Substitutions in a nanobody directed at a Bacteroidota sorting domain protein

The target was a secretion system C-terminal sorting domain-containing protein from unclassified Bacteroidota.

Target sequence: MIVHPNPASSMLFVKLPGGLNALEIRITDIMGKHIQTISPQAAFSELSFPIQLENGLYFIEALNKTSILARQKIMIVK

Starting nanobody, numbered sequentially along the chain: QVQLQESGGGLVQAGGSLRLSCKASGIIFSSYVTTWYRQAPGKERELVALINPNGLIATVDSVKGRFTISRDNVQNTVYLEMNNLKPEDTAVYYCNAYDLRTEEEYWGQGTQVTVSS

The predicted pose of the binder on its target:
Amino acid sequence: MIVHPNPASSMLFVKLPGGLNALEIRITDIMGKHIQTISPQAAFSELSFPIQLENGLYFIEALNKTSILARQKIMIVK
Amino acid sequence: QVQLQESGGGLVQAGGSLRLSCKASGIIFSSYVTTWYRQAPGKERELVALINPNGLIATVDSVKGRFTISRDNVQNTVYLEMNNLKPEDTAVYYCNAYDLRTEEEYWGQGTQVTVSS
């Protein structure tokens, strides 16, 4: 999964590997605590969305109905 | 020079409807991630709805089914249709455009929406 920019501050772009479509993006801290979920009105392979996160390390996960399709660590630097 | 100008705000009774407009000059909205935010007095600015360049949209749960974001590429305008308005929707509404290529961000000055009971 491509996640850009990294480090990030106010916006994230995600692109799934070829052939994969997600229903939502989930952001957690490194301890696994839920921070943010974005669920567009249709399945997607690319999505850009705003974030309001404190500085630190997070996981970004792309999900379909029940499975994590991709997962990547990102750094937030405001 | 890039400018985003919101319009369509005002005073409306609960259950009523408004359509907000955000017209751009200096950019073409179809190349940007466009977002509506709102900020009530004493509260943090919160995301309401977004539209990606490819037309993919998302709305937050608190307004889902009541608010709809759309884009008119001919008029270079993004809209927020607000239906079944509630007093808790009272806020200043801001239009935002984010350039994915340059990571530049533009804000409008905001338009007041006041929902009375």
């Amino acid at each position: 999964m491509i996640v850009h920019p990294n480090p990030a501050s106010s916006m994230l772009f995600v692109k799934l590997p070829g052939g994969l479509n997600a229903l939502e993006i989930r952001i957690t801290d490194i301890m696994g605590k839920h921070i943010q979920t974005i669920s567009p009105q249709a399945a997607f392979s690319e999505l850009s969305f705003p974030i309001q996160l404190e500085n630190g390390l997070y996981f970004i996960e792309a999900l379909n109905k029940t499975s994590i399709l991709a997962r990547q660590k990102i750094m937030i630097v405001k | 020079q890039v400018q985003l100008q919101e319009s369509g705000g005002g005073l409306v009774q609960a259950g009523g409807s408004l359509r907000l407009s955000c017209k751009a000059s200096g950019i073409i909205f179809s190349s940007y991630v466009t977002t509506w935010y709102r900020q009530a007095p004493g509260k943090e600015r919160e995301l309401v709805a977004l539209i990606n360049p490819n037309g993919l949209i998302a709305t937050v749960d608190s307004v889902k089914g009541r608010f709809t974001i759309s884009r008119d590429n001919v008029q270079n305008t993004v809209y927020l249709e607000m239906n079944n308005l509630k007093p808790e929707d009272t806020a200043v509404y801001y239009c935002n455009a984010y350039d994915l290529r340059t990571e530049e961000e533009y804000w409008g000055q905001g338009t007041q929406v006041t929902v009375s009971s």

All structures and changes in binding described here were computed by a structure prediction model, not measured.

1. The first round changed V to Q at position 33 in CDR1, and L to Y at 50 and I to W at 57 in CDR2. The old residues touched target M11, F49 and Q41, respectively. The variant was predicted to be a stronger binder and became the parent, the best design so far. Q33 added a hydrogen bond to target S48, Y50 extended to I38 and P50, and W57 kept a backbone pairing with Q41 while gaining another hydrogen bond to it. Broader coverage probably helped, although no substitution was isolated.

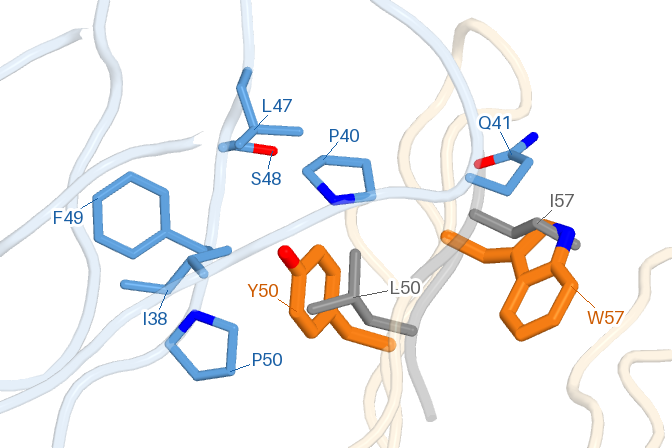
L to Y at 50 and I to W at 57 near target I38, Q41, F49 and P50, with old side chains gray, new ones orange and target residues blue. Dashes in these pictures mark polar contacts in a single prediction; the description keeps to bonds found in a majority of the models.

2. Y reverted to L at position 50, where it had covered target I38, F49 and P50, and E became T at CDR3 position 104, which had no stable contact. According to the model, the pair likely had little effect on binding, and the parent was kept. L50 reached only F49, but binder Y37 and A58 regained contacts with target P50 and P40, perhaps compensating.

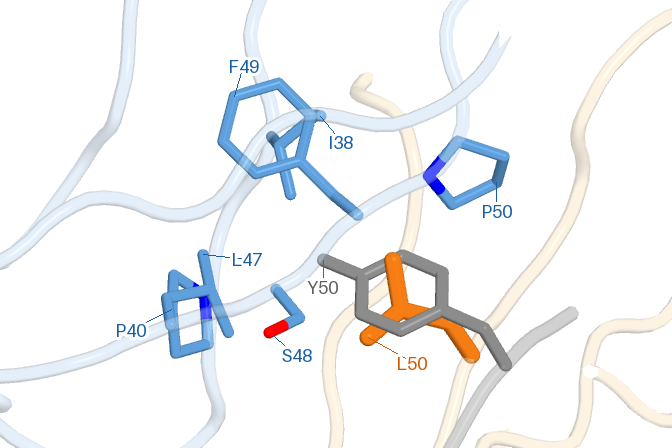
Y to L at 50, with target I38, F49 and P50.

3. L was changed to Q at CDR3 position 100, where it lay against target M11 and S48. For predicted binding, this was detrimental, and it was discarded. Q100 hydrogen-bonded to S48 but left M11, and binder N52 lost one of its bonds to S48. The new polar contact apparently did not repay those losses.

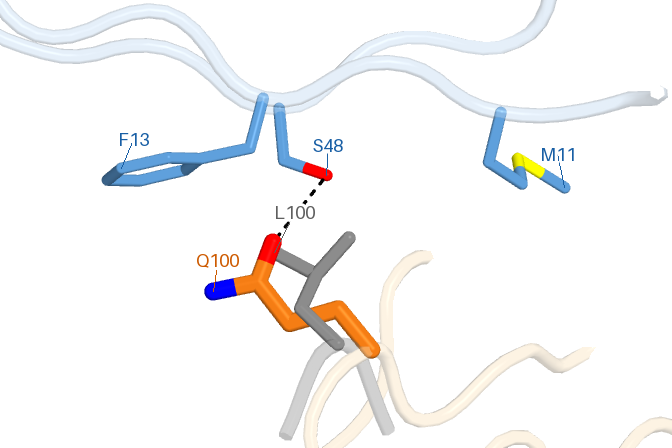
L to Q at 100, with target M11, F13 and S48.

4. L to Q at position 100 was next combined with W to G at 57, whose side chain rested on target Q41. In the presence of both, modelled binding appeared diminished, and the parent stayed. G57 preserved the backbone pairing but no longer packed against Q41, and binder Q33, N52 and G55 lost hydrogen bonds, although binder K64 gained a salt bridge to target E24. Because Q100 was unfavorable alone, the cost of glycine was unclear.

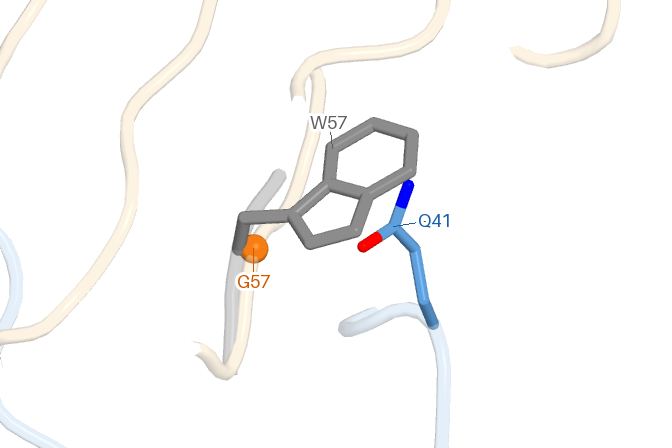
W to G at 57, with target Q41.

5. N was changed to R at CDR2 position 52, where it formed hydrogen bonds with target S48, including its backbone. The computed verdict was greatly reduced binding, and the substitution was rejected. The model could not place the variant reliably. A short amide suited this close approach to the target strand, and arginine was probably too long to reproduce it.

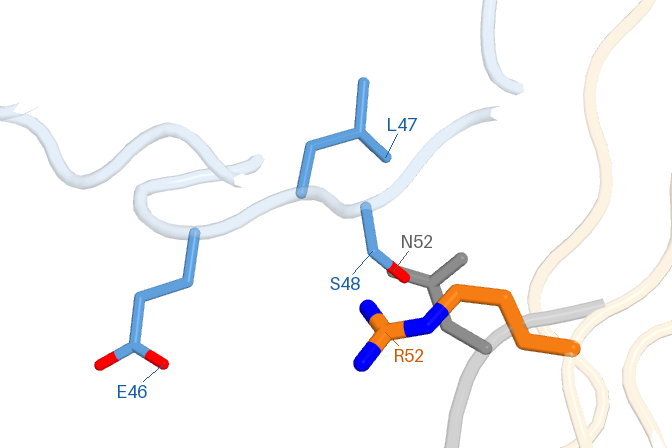
N to R at 52, with target E46, L47 and S48.

6. This round changed Q to H at position 33, Y to R at 50 and Y to D at 98 in CDR3. Q33 had touched target M11 and S48, Y50 had covered I38, F49 and P50, and Y98 had met M11. Relative to the parent, which was retained, the variant was predicted to be a far weaker binder. No dependable complex emerged. Placing charges against largely nonpolar surfaces was a plausible cause, but the individual effects could not be separated.

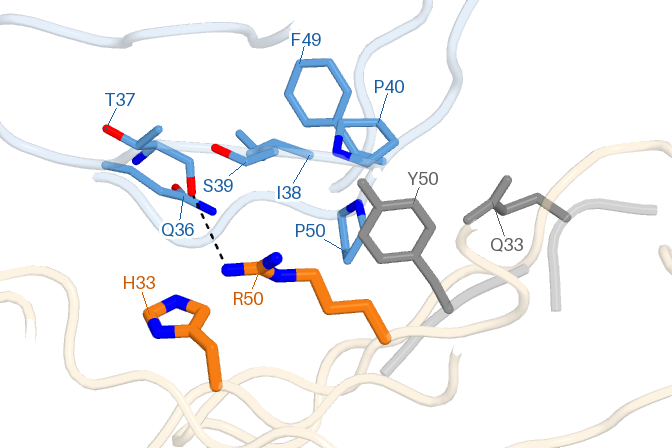
Y to R at 50 and Q to H at 33, with target I38, P40, F49 and P50.

7. Q became Y at position 33, Y became I at 50, and L became V at 100. Together the old residues had covered target M11, I38 and S48 to P50. The model indicated that the combination likely diminished binding severely, and it was dropped. With the binding mode uncertain, contacts offered no explanation, although tyrosine may have crowded position 33 while the smaller branched residues left gaps.

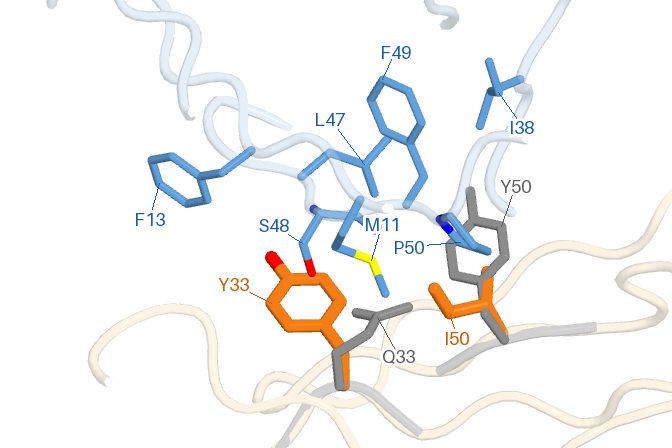
Y to I at 50 and Q to Y at 33, laid onto the parent's pose, with target M11, I38, S48, F49 and P50.

8. Y was changed to W at position 50, over target I38, F49 and P50, and L to K at 100, beside target M11 and S48. For predicted binding the pair was beneficial, and both were carried forward. W50 kept the tyrosine's partners and added target L47, while K100 lay against F13 instead. Binder L47, in the framework, also gained packing with target I51 and Q52. The larger indole plausibly filled the hydrophobic patch better, though lysine may also have contributed.

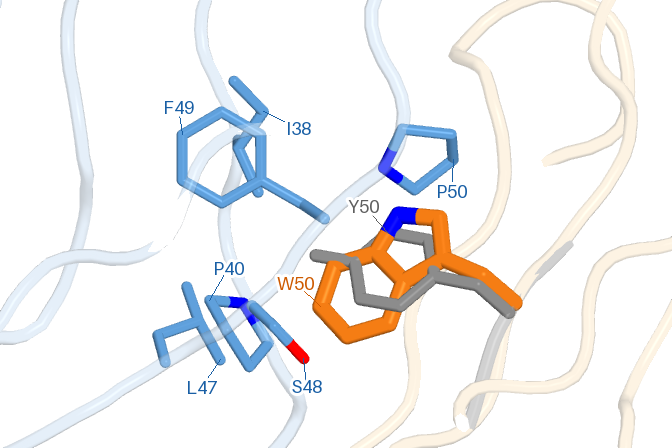
Y to W at 50, with target I38, L47, F49 and P50.

9. L was changed to E at CDR2 position 56, and Y to D at 98. L56 had nestled among target P40, A42, F44 and L47, while Y98 touched M11. With these substitutions, modelled binding appeared sharply diminished, and the parent stood. The nanobody had no trustworthy placement. Carboxylates are costly to shield from water without a partner, so either could have disrupted its nonpolar site.

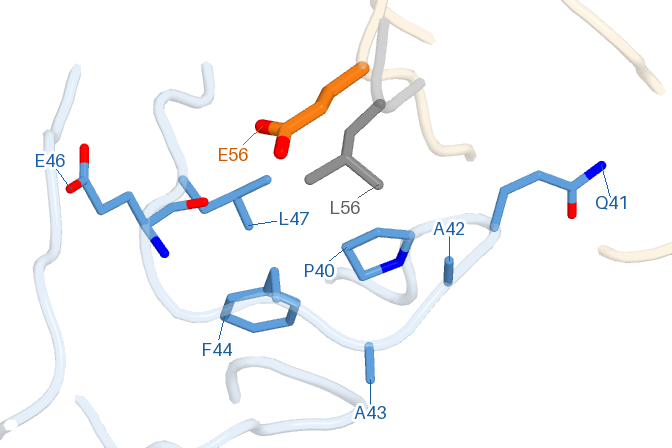
L to E at 56, with target P40, A42, F44 and L47.

10. Q became I at position 33, where it touched target M11 and hydrogen-bonded to S48, and N became A at CDR2 position 54, where it only grazed target E46. The computed verdict was improved binding, and this variant became the parent. I33 packed against both M11 and S48, A54 made no lasting contact, and binder N52 gained a hydrogen bond to the S48 backbone. A compact nonpolar residue seemed to suit position 33, although alanine's share was unknown.

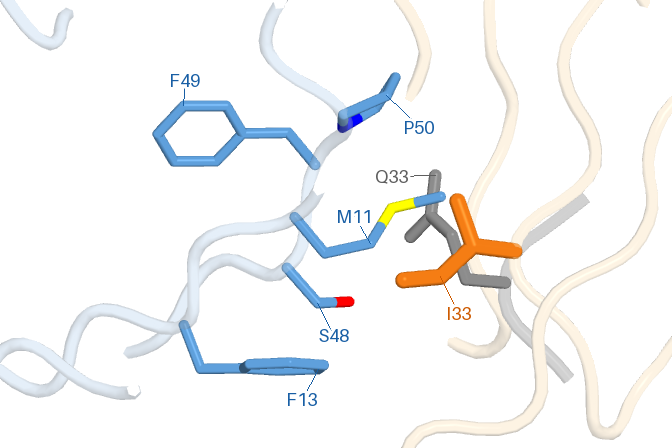
Q to I at 33, with target M11, S48, F49 and P50.

11. N was changed to A at position 52, which bonded to the backbone of target S48, and W to P at 57, which rested on target Q41. The variant was predicted to be a much weaker binder than the parent and was set aside. Its position on the target was unresolved. Alanine lacks a hydrogen-bonding side chain and proline lacks a backbone NH, so two anchors of CDR2 may have been compromised together.

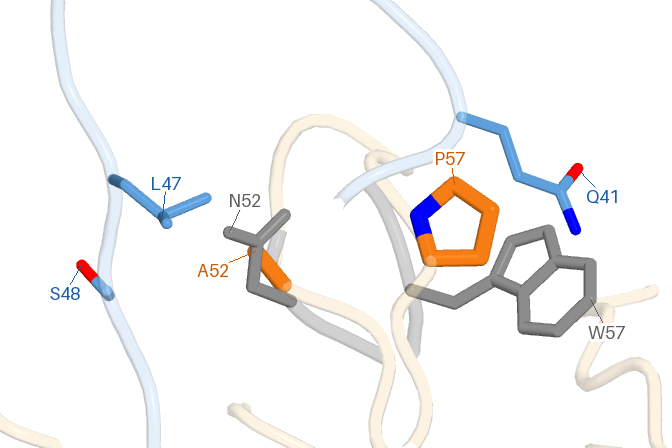
W to P at 57 and N to A at 52, with target Q41, L47 and S48.

12. The same positions, facing target S48 and Q41, next received N to Q at 52 and W to Y at 57. From the model's assessment, these likely diminished binding, and neither was kept. Binder Q52 still bonded to the S48 backbone, and Y57 both packed against and hydrogen-bonded to Q41. The contacts therefore did not explain the decline.

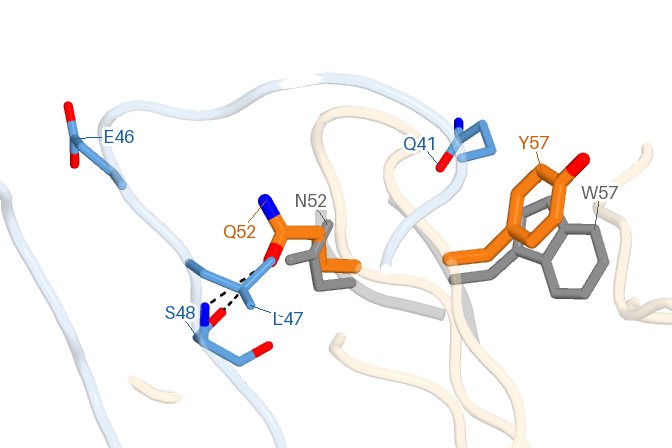
W to Y at 57 and N to Q at 52, with target Q41, E46 and S48.

13. I became D at position 33, against target M11 and S48, and W became V at 50, over target I38, L47, F49 and P50. For predicted binding this was highly detrimental, leaving the parent unchanged. D33 retained only M11, and V50 only P50. Valine was probably too small to span the patch, and aspartate put a charge beside methionine; new contacts elsewhere evidently did not compensate.

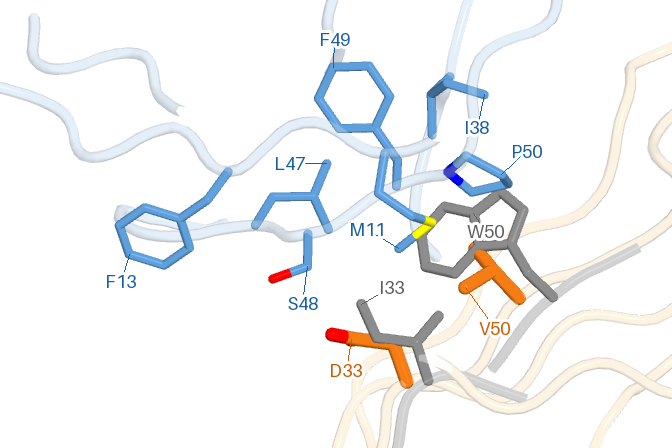
W to V at 50 and I to D at 33, with target M11, I38, L47, F49 and P50.

14. N to R at position 52 was paired with L to E at 56. The old residues had engaged the backbone of target S48 and the side chains of P40, A42 and L47, respectively. In their replacements' presence, modelled binding appeared greatly diminished, and both were rejected. No reliable arrangement was found. Arginine alone had produced a similar result, so this round revealed little about glutamate.

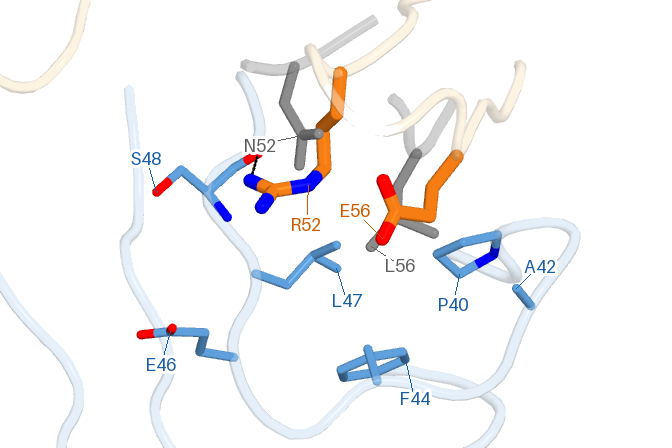
L to E at 56 and N to R at 52, with target P40, A42, L47 and S48.

15. W was changed to L at position 50, on the hydrophobic patch around target F49, and N to P at 52, beside the backbone of target S48. The computed verdict was severely reduced binding, and the parent remained. The model gave no credible complex. Since leucine had been tolerated in round 2, albeit in another background, suspicion fell more on proline, which could not supply asparagine's hydrogen bond.

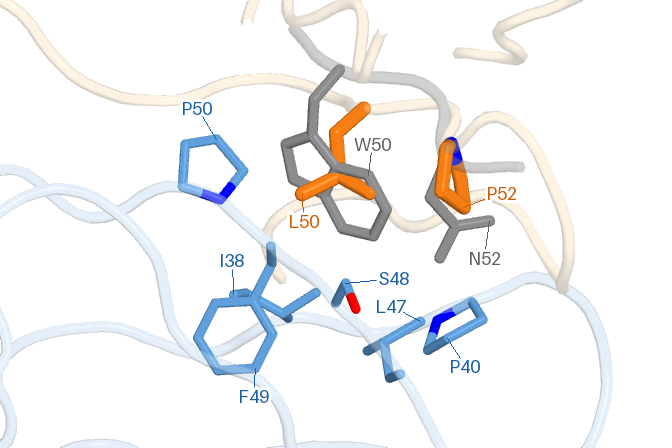
W to L at 50 and N to P at 52, with target I38, S48, F49 and P50.

16. Y was changed to I at position 98, where it touched target M11. This variant was predicted to be a stronger binder and replaced the parent. I98 met target S10 instead, binder E103 took up contact with M11, and I33 extended to F49 and P50, while K100 left F13. Removing the bulky ring may have let the neighboring residues settle closer to the target.

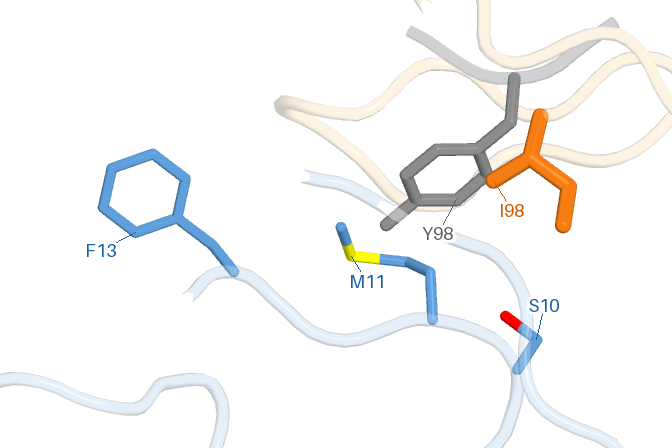
Y to I at 98, with target S10, M11 and F13.

17. L became I at position 56, against target P40 and L47, and E became F at CDR3 position 103, against target M11. According to the model, binding was likely about the same, and the parent was kept. I56 preserved both contacts, as suited a similar aliphatic residue. F103 added target P5 and I98 reached M11, but this extra packing brought no evident advantage.

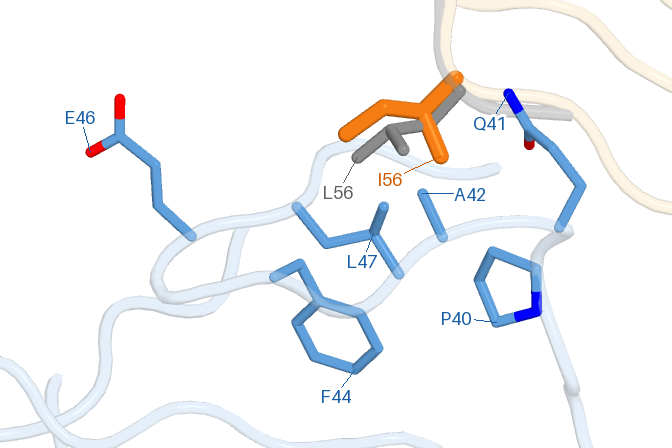
L to I at 56, with target P40 and L47.

18. I was changed to E at position 33, where it spanned target M11, S48, F49 and P50, and E to K at 103, which touched target M11. For predicted binding the pair was strongly detrimental, and it was discarded. E33 hydrogen-bonded to S48 but lost F49 and P50, while K103 had no stable partner. Binder T35 and I98 also lost contacts. One hydrogen bond probably could not offset the lost packing and a partly buried charge.

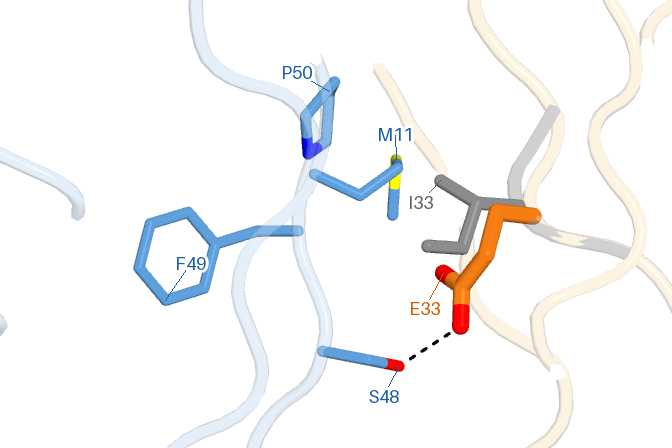
I to E at 33, with target M11, S48, F49 and P50.

The best design came from round 16. It carried I33, W50, A54, W57, I98 and K100 and was predicted to bind far better than the starting nanobody, with a confidently modelled interface.

Final sequence: QVQLQESGGGLVQAGGSLRLSCKASGIIFSSYITTWYRQAPGKERELVAWINPAGLWATVDSVKGRFTISRDNVQNTVYLEMNNLKPEDTAVYYCNAIDKRTEEEYWGQGTQVTVSS

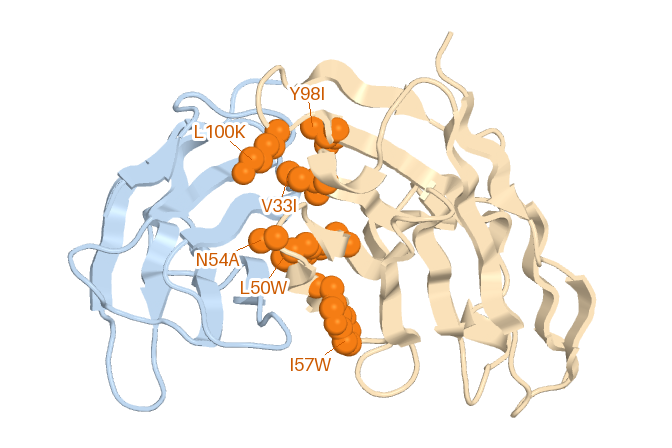
The final complex, with the target pale blue, the binder pale orange and side chains differing from the start as orange spheres.

Overall, the predictions favored nonpolar coverage of the target strand from L47 to P50, secured by hydrogen bonds to the target backbone. The preferred binder had tryptophan at 50, spanning target I38, P40, L47, F49 and P50, and isoleucine at 33, bridging M11 and that strand. It kept asparagine at 52 for the S48 backbone, leucine or isoleucine at 56 for P40 and L47, and tryptophan at 57, packed and backbone-paired with Q41. At 98, isoleucine was preferred to tyrosine. Binder T35 added packing on target P50, and framework R45 and L47 hydrogen-bonded to target Q52.

The predictions disfavored every variant that replaced binder N52, as well as glutamine in place of leucine at 100. They also argued against charge at 33, 50, 56 and 98, valine or isoleucine at 50, and glycine or proline at 57, although these were only tested alongside other substitutions.